The site examined here sets a problem of mixed chemistry. Two helices present small and greasy side chains, and the loop between them exposes backbone along with the positive charge of an arginine. A binder has to cover the first, hydrogen-bond to the second and find an answer to the third. The target is the BetR N-terminal domain-containing protein from Boudabousia marimammalium, a transcription regulator, and the sequence shown may be one domain of it. The binder is a nanobody, a single antibody domain that makes contact mainly through three loops, CDR1 to CDR3.

Target sequence: MGKINTLVTSRVNDWLESTGVRQVALGQSLGISQPQISRRLKGQISWTLGDVEKLAELGALSTPLIDEGDDE

Starting nanobody sequence: QVQLVESGGRLVQTGGSLRLSCAASGDTFSIKGMGWFRQAPGKEREFVAAIYSKVDLTYYADSVAGRFTISRDNAKNTVALQMNSLKPEDTAIYYCAAAKGNEGDDDYDYWGQGTQVTVSS

Modelled complex:
């Protein structure tokens, strides 16, 4: 699992917790199924660039992916 | 402690429209999402729609997508469900629900008493 993919997963998990958004709801917004969301969150498959664009539009990546803090 | 009160359920004809409302009161700052569920006689309660307080995001069950619209007035802590193109299979008791977290789709913390919607043939 690459560092960028792990960082995206961490941001999405934090965002899901803070907003209460369910995985099925995120999946509907990304155009993918809940199992596809779950596999990404578990690190079994990688987020696509299209996924990342949509996540950014939703505000799920509000903390920059390039470190402005200490996410590593 | 959160109280949820549904309103607007009534008898309508097939193809008709109906708007349900849910008012939340009490410790509403802890609510992250609100949704609608329904239960037809002899069936399990099923998810209908959800809306989230911190994001402009809605989610619909496949059976109602394109016909139902959920909306939120955060200033009044109310959620509405606009139901168009109603079918007899939409007949059910509709429940408002509220969640403090993002646990399973049916794992909501607070529930209303329900409002009856009946769609005649």
């Amino acid at each position: 699992m690459g560092k960028i993919n792990t960082l995206v997963t961490s941001r999405v998990n934090d965002w899901l917790e803070s907003t209460g958004v369910r995985q099925v709801a995120l999946g509907q917004s990304l155009g993918i199924s809940q199992p596809q969301i779950s596999r990404r969150l578990k690190g079994q498959i990688s987020w696509t660039l299209g996924d990342v664009e949509k996540l950014a539009e939703l505000g799920a990546l509000s903390t920059p992916l390039i470190d402005e803090g200490d996410d590593e | 402690q959160v109280q949820l009160v549904e309103s607007g359920g009534r008898l309508v004809q097939t193809g008709g429209s109906l708007r349900l409302s849910c008012a939340a009161s009490g410790d509403t700052f802890s609510i992250k999402g609100m949704g609608w569920f329904r239960q037809a006689p002899g069936k399990e309660r099923e998810f209908v729609a959800a809306i989230y307080s911190k994001v402009d995001l809605t989610y619909y069950a496949d059976s109602v997508a394109g016909r139902f619209t959920i909306s939120r007035d955060n200033a009044k802590n109310t959620v509405a469900l606009q139901m168009n193109s109603l079918k007899p299979e939409d007949t059910a008791i509709y429940y408002c629900a509220a969640a403090k977290g993002n646990e399973g789709d049916d794992d909501y913390d607070y529930w209303g008493q329900g409002t009856q919607v009946t769609v005649s043939s």

Residues are numbered sequentially along each chain. Every structure and every binding outcome below is computed; none has been measured in an experiment.

In the starting model, CDR1 contributes Lys32, whose side chain hydrogen-bonds to the backbone of target Glu17 and lies over Ser18, Thr19 and Gly20. From CDR2, Tyr52 covers Gly20, Val21, Arg22 and Ala25, Val55 meets Trp15 and Thr19, Leu57 touches Ala25, and Tyr59 covers Val24, Ala25 and Gln28. Lys54 hydrogen-bonds to the backbone of Ser18. In CDR3, Asn102 hydrogen-bonds to the backbone of Leu16, Asp105 sits against Val24, and the backbones of Gly101, Glu103 and Gly104 hydrogen-bond to Arg22. This design is the first incumbent.

After the swaps Tyr59 to Gln and Asn102 to His, the binder is predicted to show a loss in affinity relative to the incumbent, which stays. Tyr59 covers Val24, Ala25 and Gln28 in CDR2, while Asn102 reaches the Leu16 backbone from CDR3. The model settles on no dependable placement for either replacement. Histidine is bulkier than asparagine and may not fit the same spot, but the two swaps are not separated.

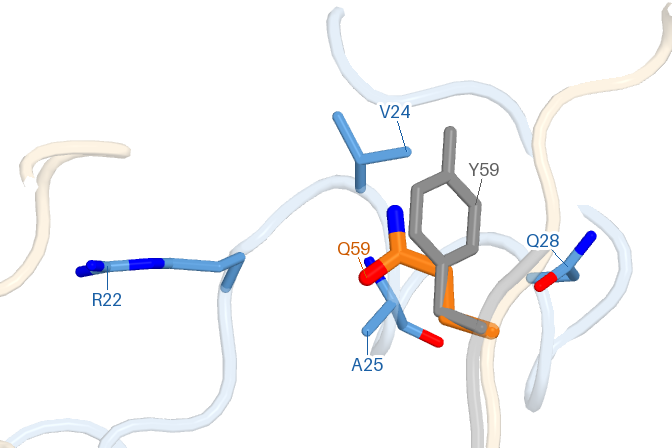
Tyr59 to Gln, with the old side chain in gray, the new one in orange and target residues Arg22, Val24, Ala25 and Gln28 in blue. Each close-up shows one of several predicted models, with close polar atoms joined by dashes; only those that persist from model to model count as bonds in the text.

The candidate with Lys32 to Gln, Gly101 to Tyr and Asn102 to Arg is thought to leave this binder less able to bind the target, and the incumbent is kept. Lys32 and Asn102 each hydrogen-bond to target backbone, at Glu17 and Leu16, and Gly101 uses its own backbone to reach Arg22. The new contacts cannot be read with confidence. A large ring where glycine has no side chain may crowd the loop, though any of the three swaps could be at fault.

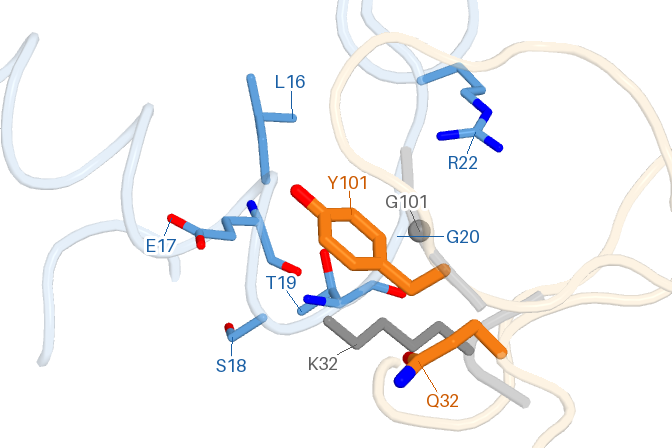
Lys32 to Gln and Gly101 to Tyr, shown with target residues Leu16, Glu17, Ser18, Thr19, Gly20 and Arg22.

It is Leu57 to Tyr with Asp107 to Glu whose consequences are reported here: predicted binding worsens by a large margin, and neither swap is retained. Leu57 rests on Ala25, whereas Asp107 only grazes Arg22. The variant's own pose is unreliable. Tyrosine is larger than leucine and carries a polar hydroxyl, so it may suit the space beside Ala25 poorly; the acid at 107 keeps its charge. The pair is still tested only together.

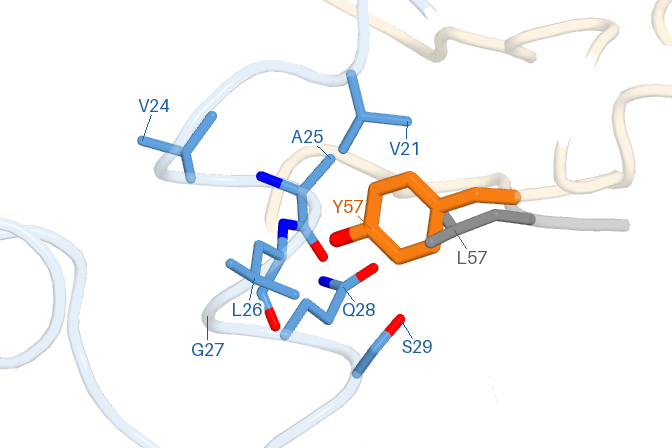
Leu57 to Tyr, with the variant laid onto the earlier design's pose, beside target residues Val21, Val24, Ala25, Leu26, Gly27, Gln28 and Ser29.

Binding to the target is what is examined for Asp105 to Ala, and the result is a predicted loss relative to the incumbent, which remains in place. Asp105, in CDR3, lies against Val24. Here the swap stands alone, so the loss belongs to it, although the model gives no trustworthy view of the alanine. The likely reason is size: alanine's shorter side chain has less to set against Val24.

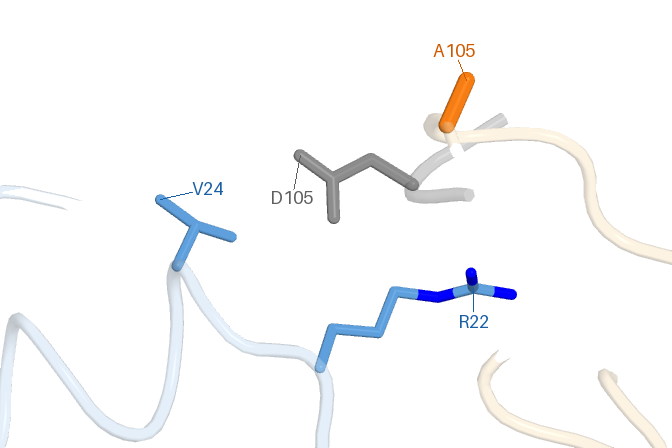
Asp105 to Ala, with target residues Arg22 and Val24.

What Ser53 to Ile does, basically, is boost predicted binding, and Ile53 is carried forward in a new incumbent. The swap is made alone, yet position 53 in CDR2 has no steady contact with the target before or after. Nearby, Tyr52 gives up its hydrogen bond to the Arg22 backbone and Lys54 no longer rests on Thr19. The contacts therefore do not explain the gain.

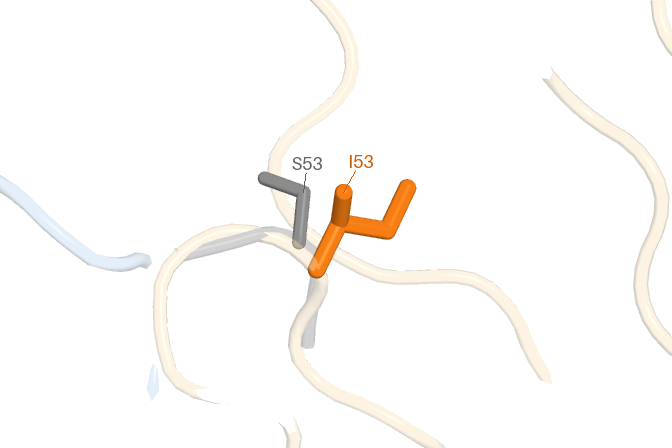
Ser53 to Ile in CDR2, where no target residue is close enough to be drawn.

The binder bearing Glu103 to Asp is predicted to perform about the same as the incumbent, so Glu103 stays. Position 103 has only a light touch on Arg22 with either residue. Asn102 gains a hydrogen bond to the Val21 backbone, without a visible benefit in the prediction. Aspartate has the same charge as glutamate and is only slightly shorter, which may be why so little changes.

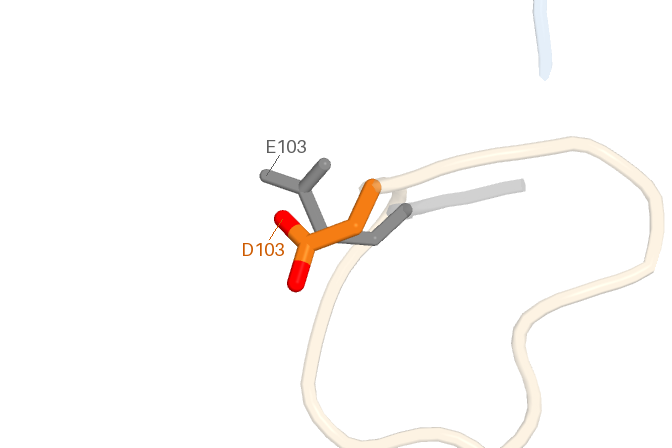
Glu103 to Asp in CDR3, where no target residue is close enough to be drawn.

After Tyr59 to Glu and Tyr108 to Glu, the binder is predicted to show a loss in affinity relative to the incumbent, and both tyrosines are kept. Tyr59 covers Val24, Ala25 and Gln28, and Tyr108 makes slight contact with Arg22. On charge alone, an acid near that arginine looks reasonable. The model nevertheless finds no reliable pose for the pair, and the known contacts do not say why.

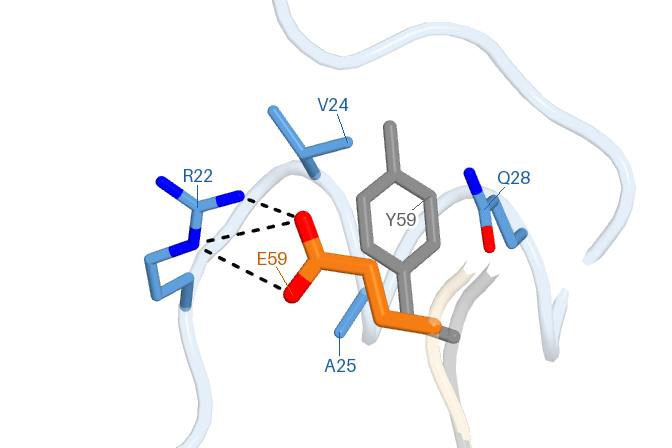
Tyr59 to Glu, with target residues Arg22, Val24, Ala25 and Gln28.

The Lys32 to Arg candidate is thought to leave this binder less able to bind the target, and Lys32 stays in the incumbent. Lysine hydrogen-bonds to the Glu17 backbone and covers Ser18, Thr19 and Gly20; where arginine would settle is unclear. Positive charge is preserved by this lone swap, so charge is unlikely to be the cause. Arginine's bulkier head group may simply fit less well.

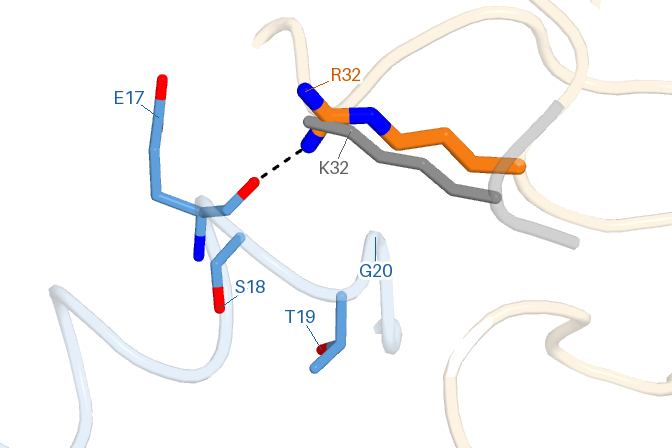
Lys32 to Arg, with target residues Glu17, Ser18, Thr19 and Gly20.

It is Lys32 to Leu, Tyr59 to Glu and Tyr108 to Glu together whose consequences are reported here: predicted binding worsens by a large margin, and none of the three is adopted. Leucine cannot make the side-chain hydrogen bond that Lys32 makes to the Glu17 backbone, and Tyr59's cover of Val24, Ala25 and Gln28 is also put at risk. The two glutamates already lose as a pair, so the result does not isolate leucine's effect.

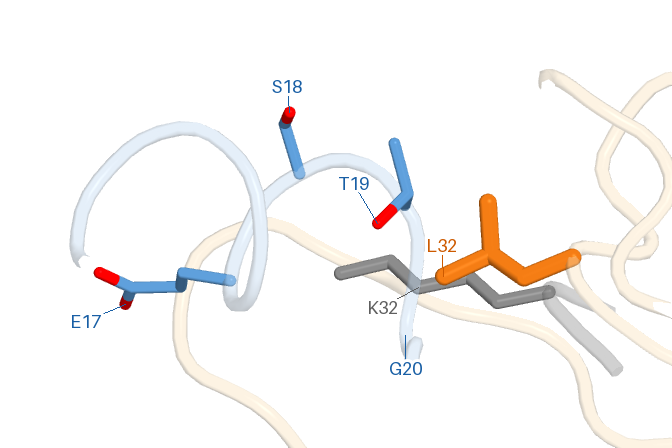
Lys32 to Leu, with target residues Glu17, Ser18, Thr19 and Gly20.

Binding to the target is what is examined for Lys32 to Leu with Gly33 to Ser, and the result is a predicted gain over the incumbent; both swaps are carried forward. Leu32 gives up the hydrogen bond to the Glu17 backbone and the contact with Ser18, but still covers Thr19 and Gly20. A nonpolar side chain may suit that packing without having to bury a charge. Position 33 has no steady target contact, and its share of the gain is unknown.

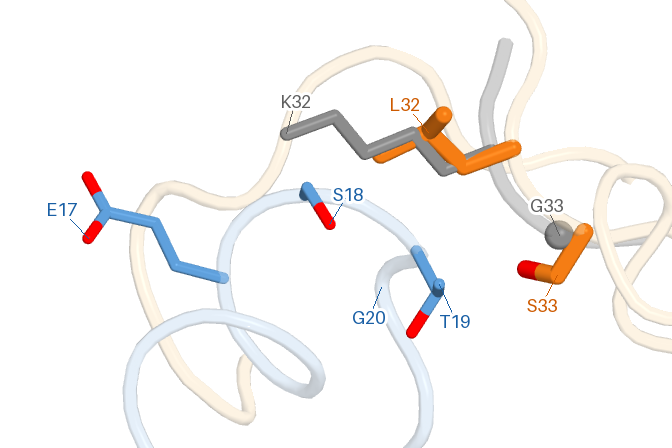
Lys32 to Leu and Gly33 to Ser, with target residues Glu17, Ser18, Thr19 and Gly20.

What Leu57 to Ser, Asn102 to Arg and Asp107 to Gly do, basically, is reduce predicted binding, and by a large margin; the incumbent is unchanged. Leu57 now rests on Ala25 and Leu58, Asn102 hydrogen-bonds to the Leu16 backbone and covers Gly20, and Asp107 brushes Arg22. None of the replacements is placed with confidence. Serine is small and polar, probably a weak substitute for leucine against nonpolar neighbors, but blame cannot be divided among the three.

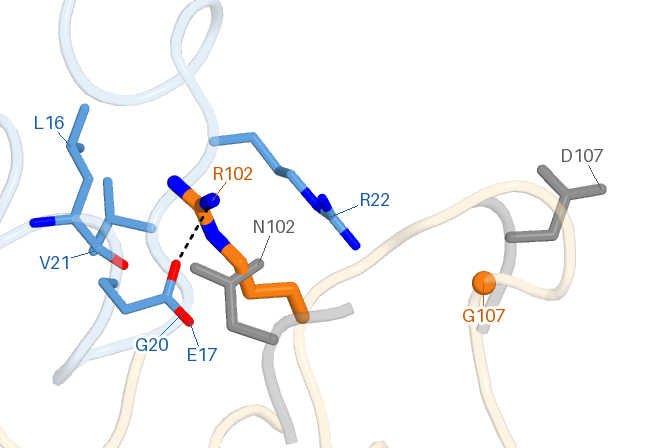
Asn102 to Arg and Asp107 to Gly, with target residues Leu16, Glu17, Gly20, Val21 and Arg22.

The binder bearing Tyr52 to Arg and Asn102 to Gly is predicted to underperform the incumbent by a large margin, so Tyr52 and Asn102 remain. Tyr52 spreads over Gly20, Val21, Arg22 and Ala25, while Asn102 holds the Leu16 backbone. The model offers no firm pose for the new pair. Arginine brings a second positive charge close to Arg22, a plausible source of repulsion, though glycine also removes the side chain at 102.

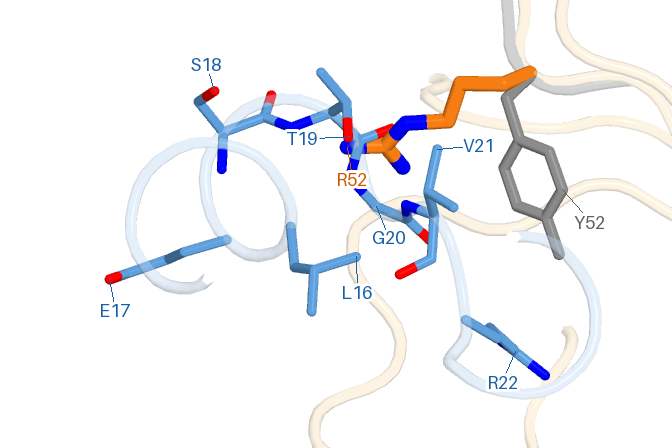
Tyr52 to Arg, with the variant laid onto the earlier design's pose, beside target residues Leu16, Glu17, Ser18, Thr19, Gly20, Val21 and Arg22.

After Tyr52 to Val, Asn102 to Ser and Tyr108 to Arg, the binder is predicted to show a large loss in affinity relative to the incumbent, and all three original residues are kept. At stake are Tyr52's broad cover from Gly20 to Ala25, Asn102's hydrogen bond to the Leu16 backbone and Tyr108's slight contact with Arg22. No replacement contact is dependable. Valine lacks the aromatic ring and probably covers less surface, but the swaps are confounded.

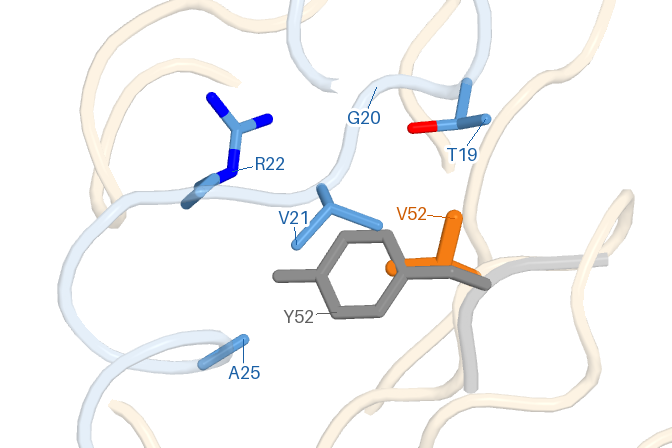
Tyr52 to Val, with target residues Thr19, Gly20, Val21, Arg22 and Ala25.

The candidate with Lys54 to His, Tyr59 to Glu and Asp106 to Tyr is thought to leave this binder better able to bind the target, and all three swaps enter the incumbent. Glu59 forms a salt bridge with Arg22 and keeps Val24 and Ala25, losing Gln28. Tyr106 now lies on Arg22, which Asp106 hardly met. His54 loses the hydrogen bond to the Ser18 backbone. Elsewhere, Tyr52 exchanges its packing on Arg22 for hydrogen bonds to that residue's side chain and backbone, and Asn102 gains one to the Val21 backbone. Opposite charges at 59 and Arg22 plausibly help, but the gain belongs to the set.

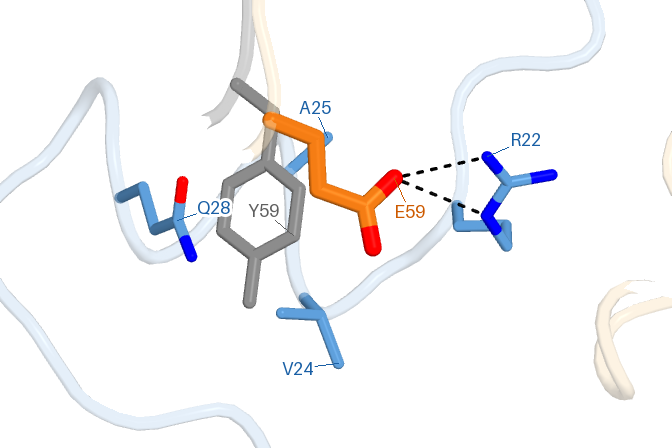
Tyr59 to Glu, with target residues Arg22, Val24, Ala25 and Gln28.

It is Glu59 to Tyr with Tyr106 to Met whose consequences are reported here: predicted binding worsens, and the incumbent keeps Glu59 and Tyr106. Tyr59 recovers Gln28 alongside Val24 and Ala25 but has no salt bridge to Arg22, and Met106 makes no steady contact. Tyr52 and Tyr108 also lose hydrogen bonds to Arg22. The loss of an opposite charge beside the arginine is a likely contributor, not separable from the change at 106.

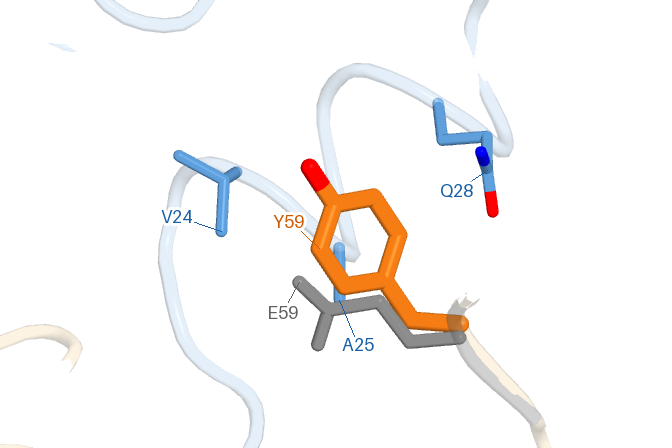
Glu59 to Tyr, with the old binder laid onto the new pose, beside target residues Val24, Ala25 and Gln28.

Binding to the target is what is examined for Phe29 to Ser, Lys100 to Glu and Tyr108 to Glu, and the result is a predicted gain over the incumbent; all three are carried forward. Tyr108 hydrogen-bonds to Arg22 and lies against it, and Glu108 replaces this with a salt bridge. Positions 29 and 100 have no steady target contact before or after. The new charge pairing may favor binding, but the other two swaps could also contribute.

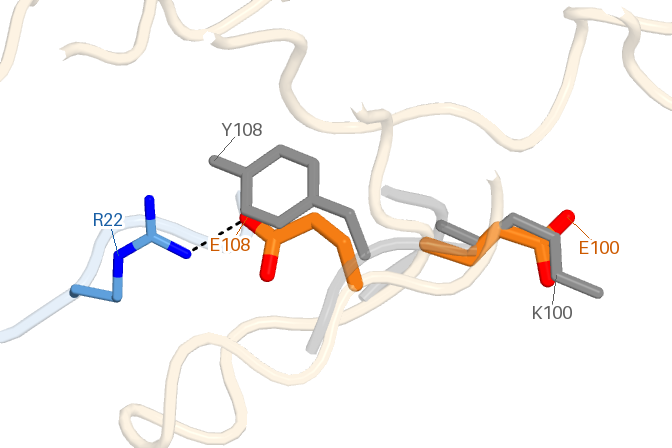
Tyr108 to Glu and Lys100 to Glu, with target residue Arg22.

What Leu32 to Glu, Gly101 to Phe and Asn102 to Lys do, basically, is reduce predicted binding by a large margin, and the incumbent stands. Leu32 covers Thr19 and Gly20, Gly101 grazes Gly20, and Asn102 rests on Gly20 while hydrogen-bonding to the Val21 backbone. The replacements have no reliable pose. A charged glutamate is probably a poor match for the packing leucine provides, yet the three swaps cannot be told apart.

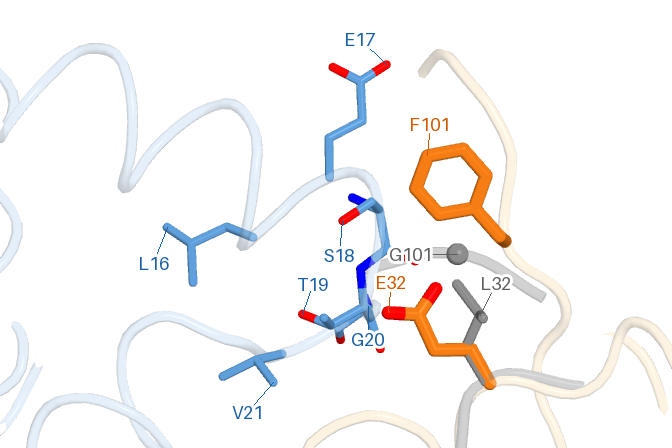
Leu32 to Glu and Gly101 to Phe, with the variant laid onto the earlier design's pose, beside target residues Leu16, Glu17, Ser18, Thr19, Gly20 and Val21.

The last incumbent is the overall best, predicted to bind far better than the starting design. It carries Ser29, Leu32, Ser33, Ile53, His54, Glu59, Glu100, Tyr106 and Glu108.

Final nanobody sequence: QVQLVESGGRLVQTGGSLRLSCAASGDTSSILSMGWFRQAPGKEREFVAAIYIHVDLTEYADSVAGRFTISRDNAKNTVALQMNSLKPEDTAIYYCAAAEGNEGDYDEDYWGQGTQVTVSS

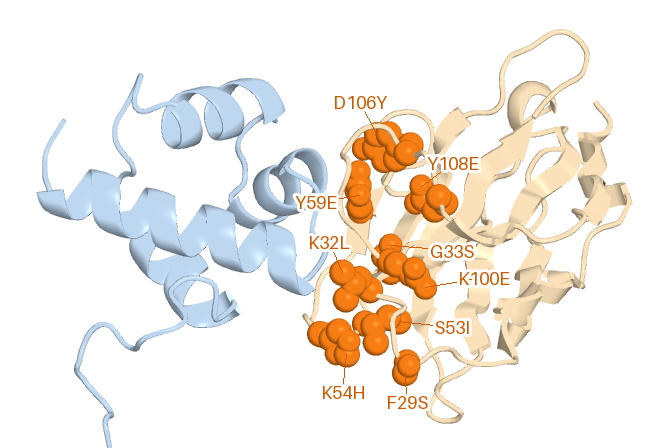
The whole final complex, with the target in pale blue, the binder in pale orange and the side chains that differ from the start as orange spheres.

Taken together, the predictions favor a binder that answers Arg22 with acids and covers the neighboring surface with well-fitted side chains. In the final model, Glu59 and Glu108 both form salt bridges with Arg22, and Tyr106 lies against it. This depends on context: the same two glutamates lose when introduced together in an earlier incumbent, and each gains only later, in other company. Added positive charge near Arg22 is best avoided, since arginine at 52 or 108 appears only in large losses, though never alone.

Around the arginine, the predictions favor keeping Tyr52 as a broad aromatic cover, Leu57 as a nonpolar contact and Asn102 as a hydrogen-bonding partner for target backbone. Every replacement tried at these three positions loses, but always alongside other swaps. Gly101 is likewise best left without a bulky ring, with the same reservation. At 32, leucine over Thr19 and Gly20 is favored when paired with Ser33; arginine loses on its own, and glutamine and glutamate lose in company.

Two single swaps give firmer guidance: Asp105 is worth keeping over alanine, and Ile53 is favored over serine even though no contact accounts for it. Position 103 accepts either acid. Val55, against Trp15 and Thr19, and the backbone of Tyr60, hydrogen-bonded to Gln28, persist in the final model but are never varied, so their importance remains untested.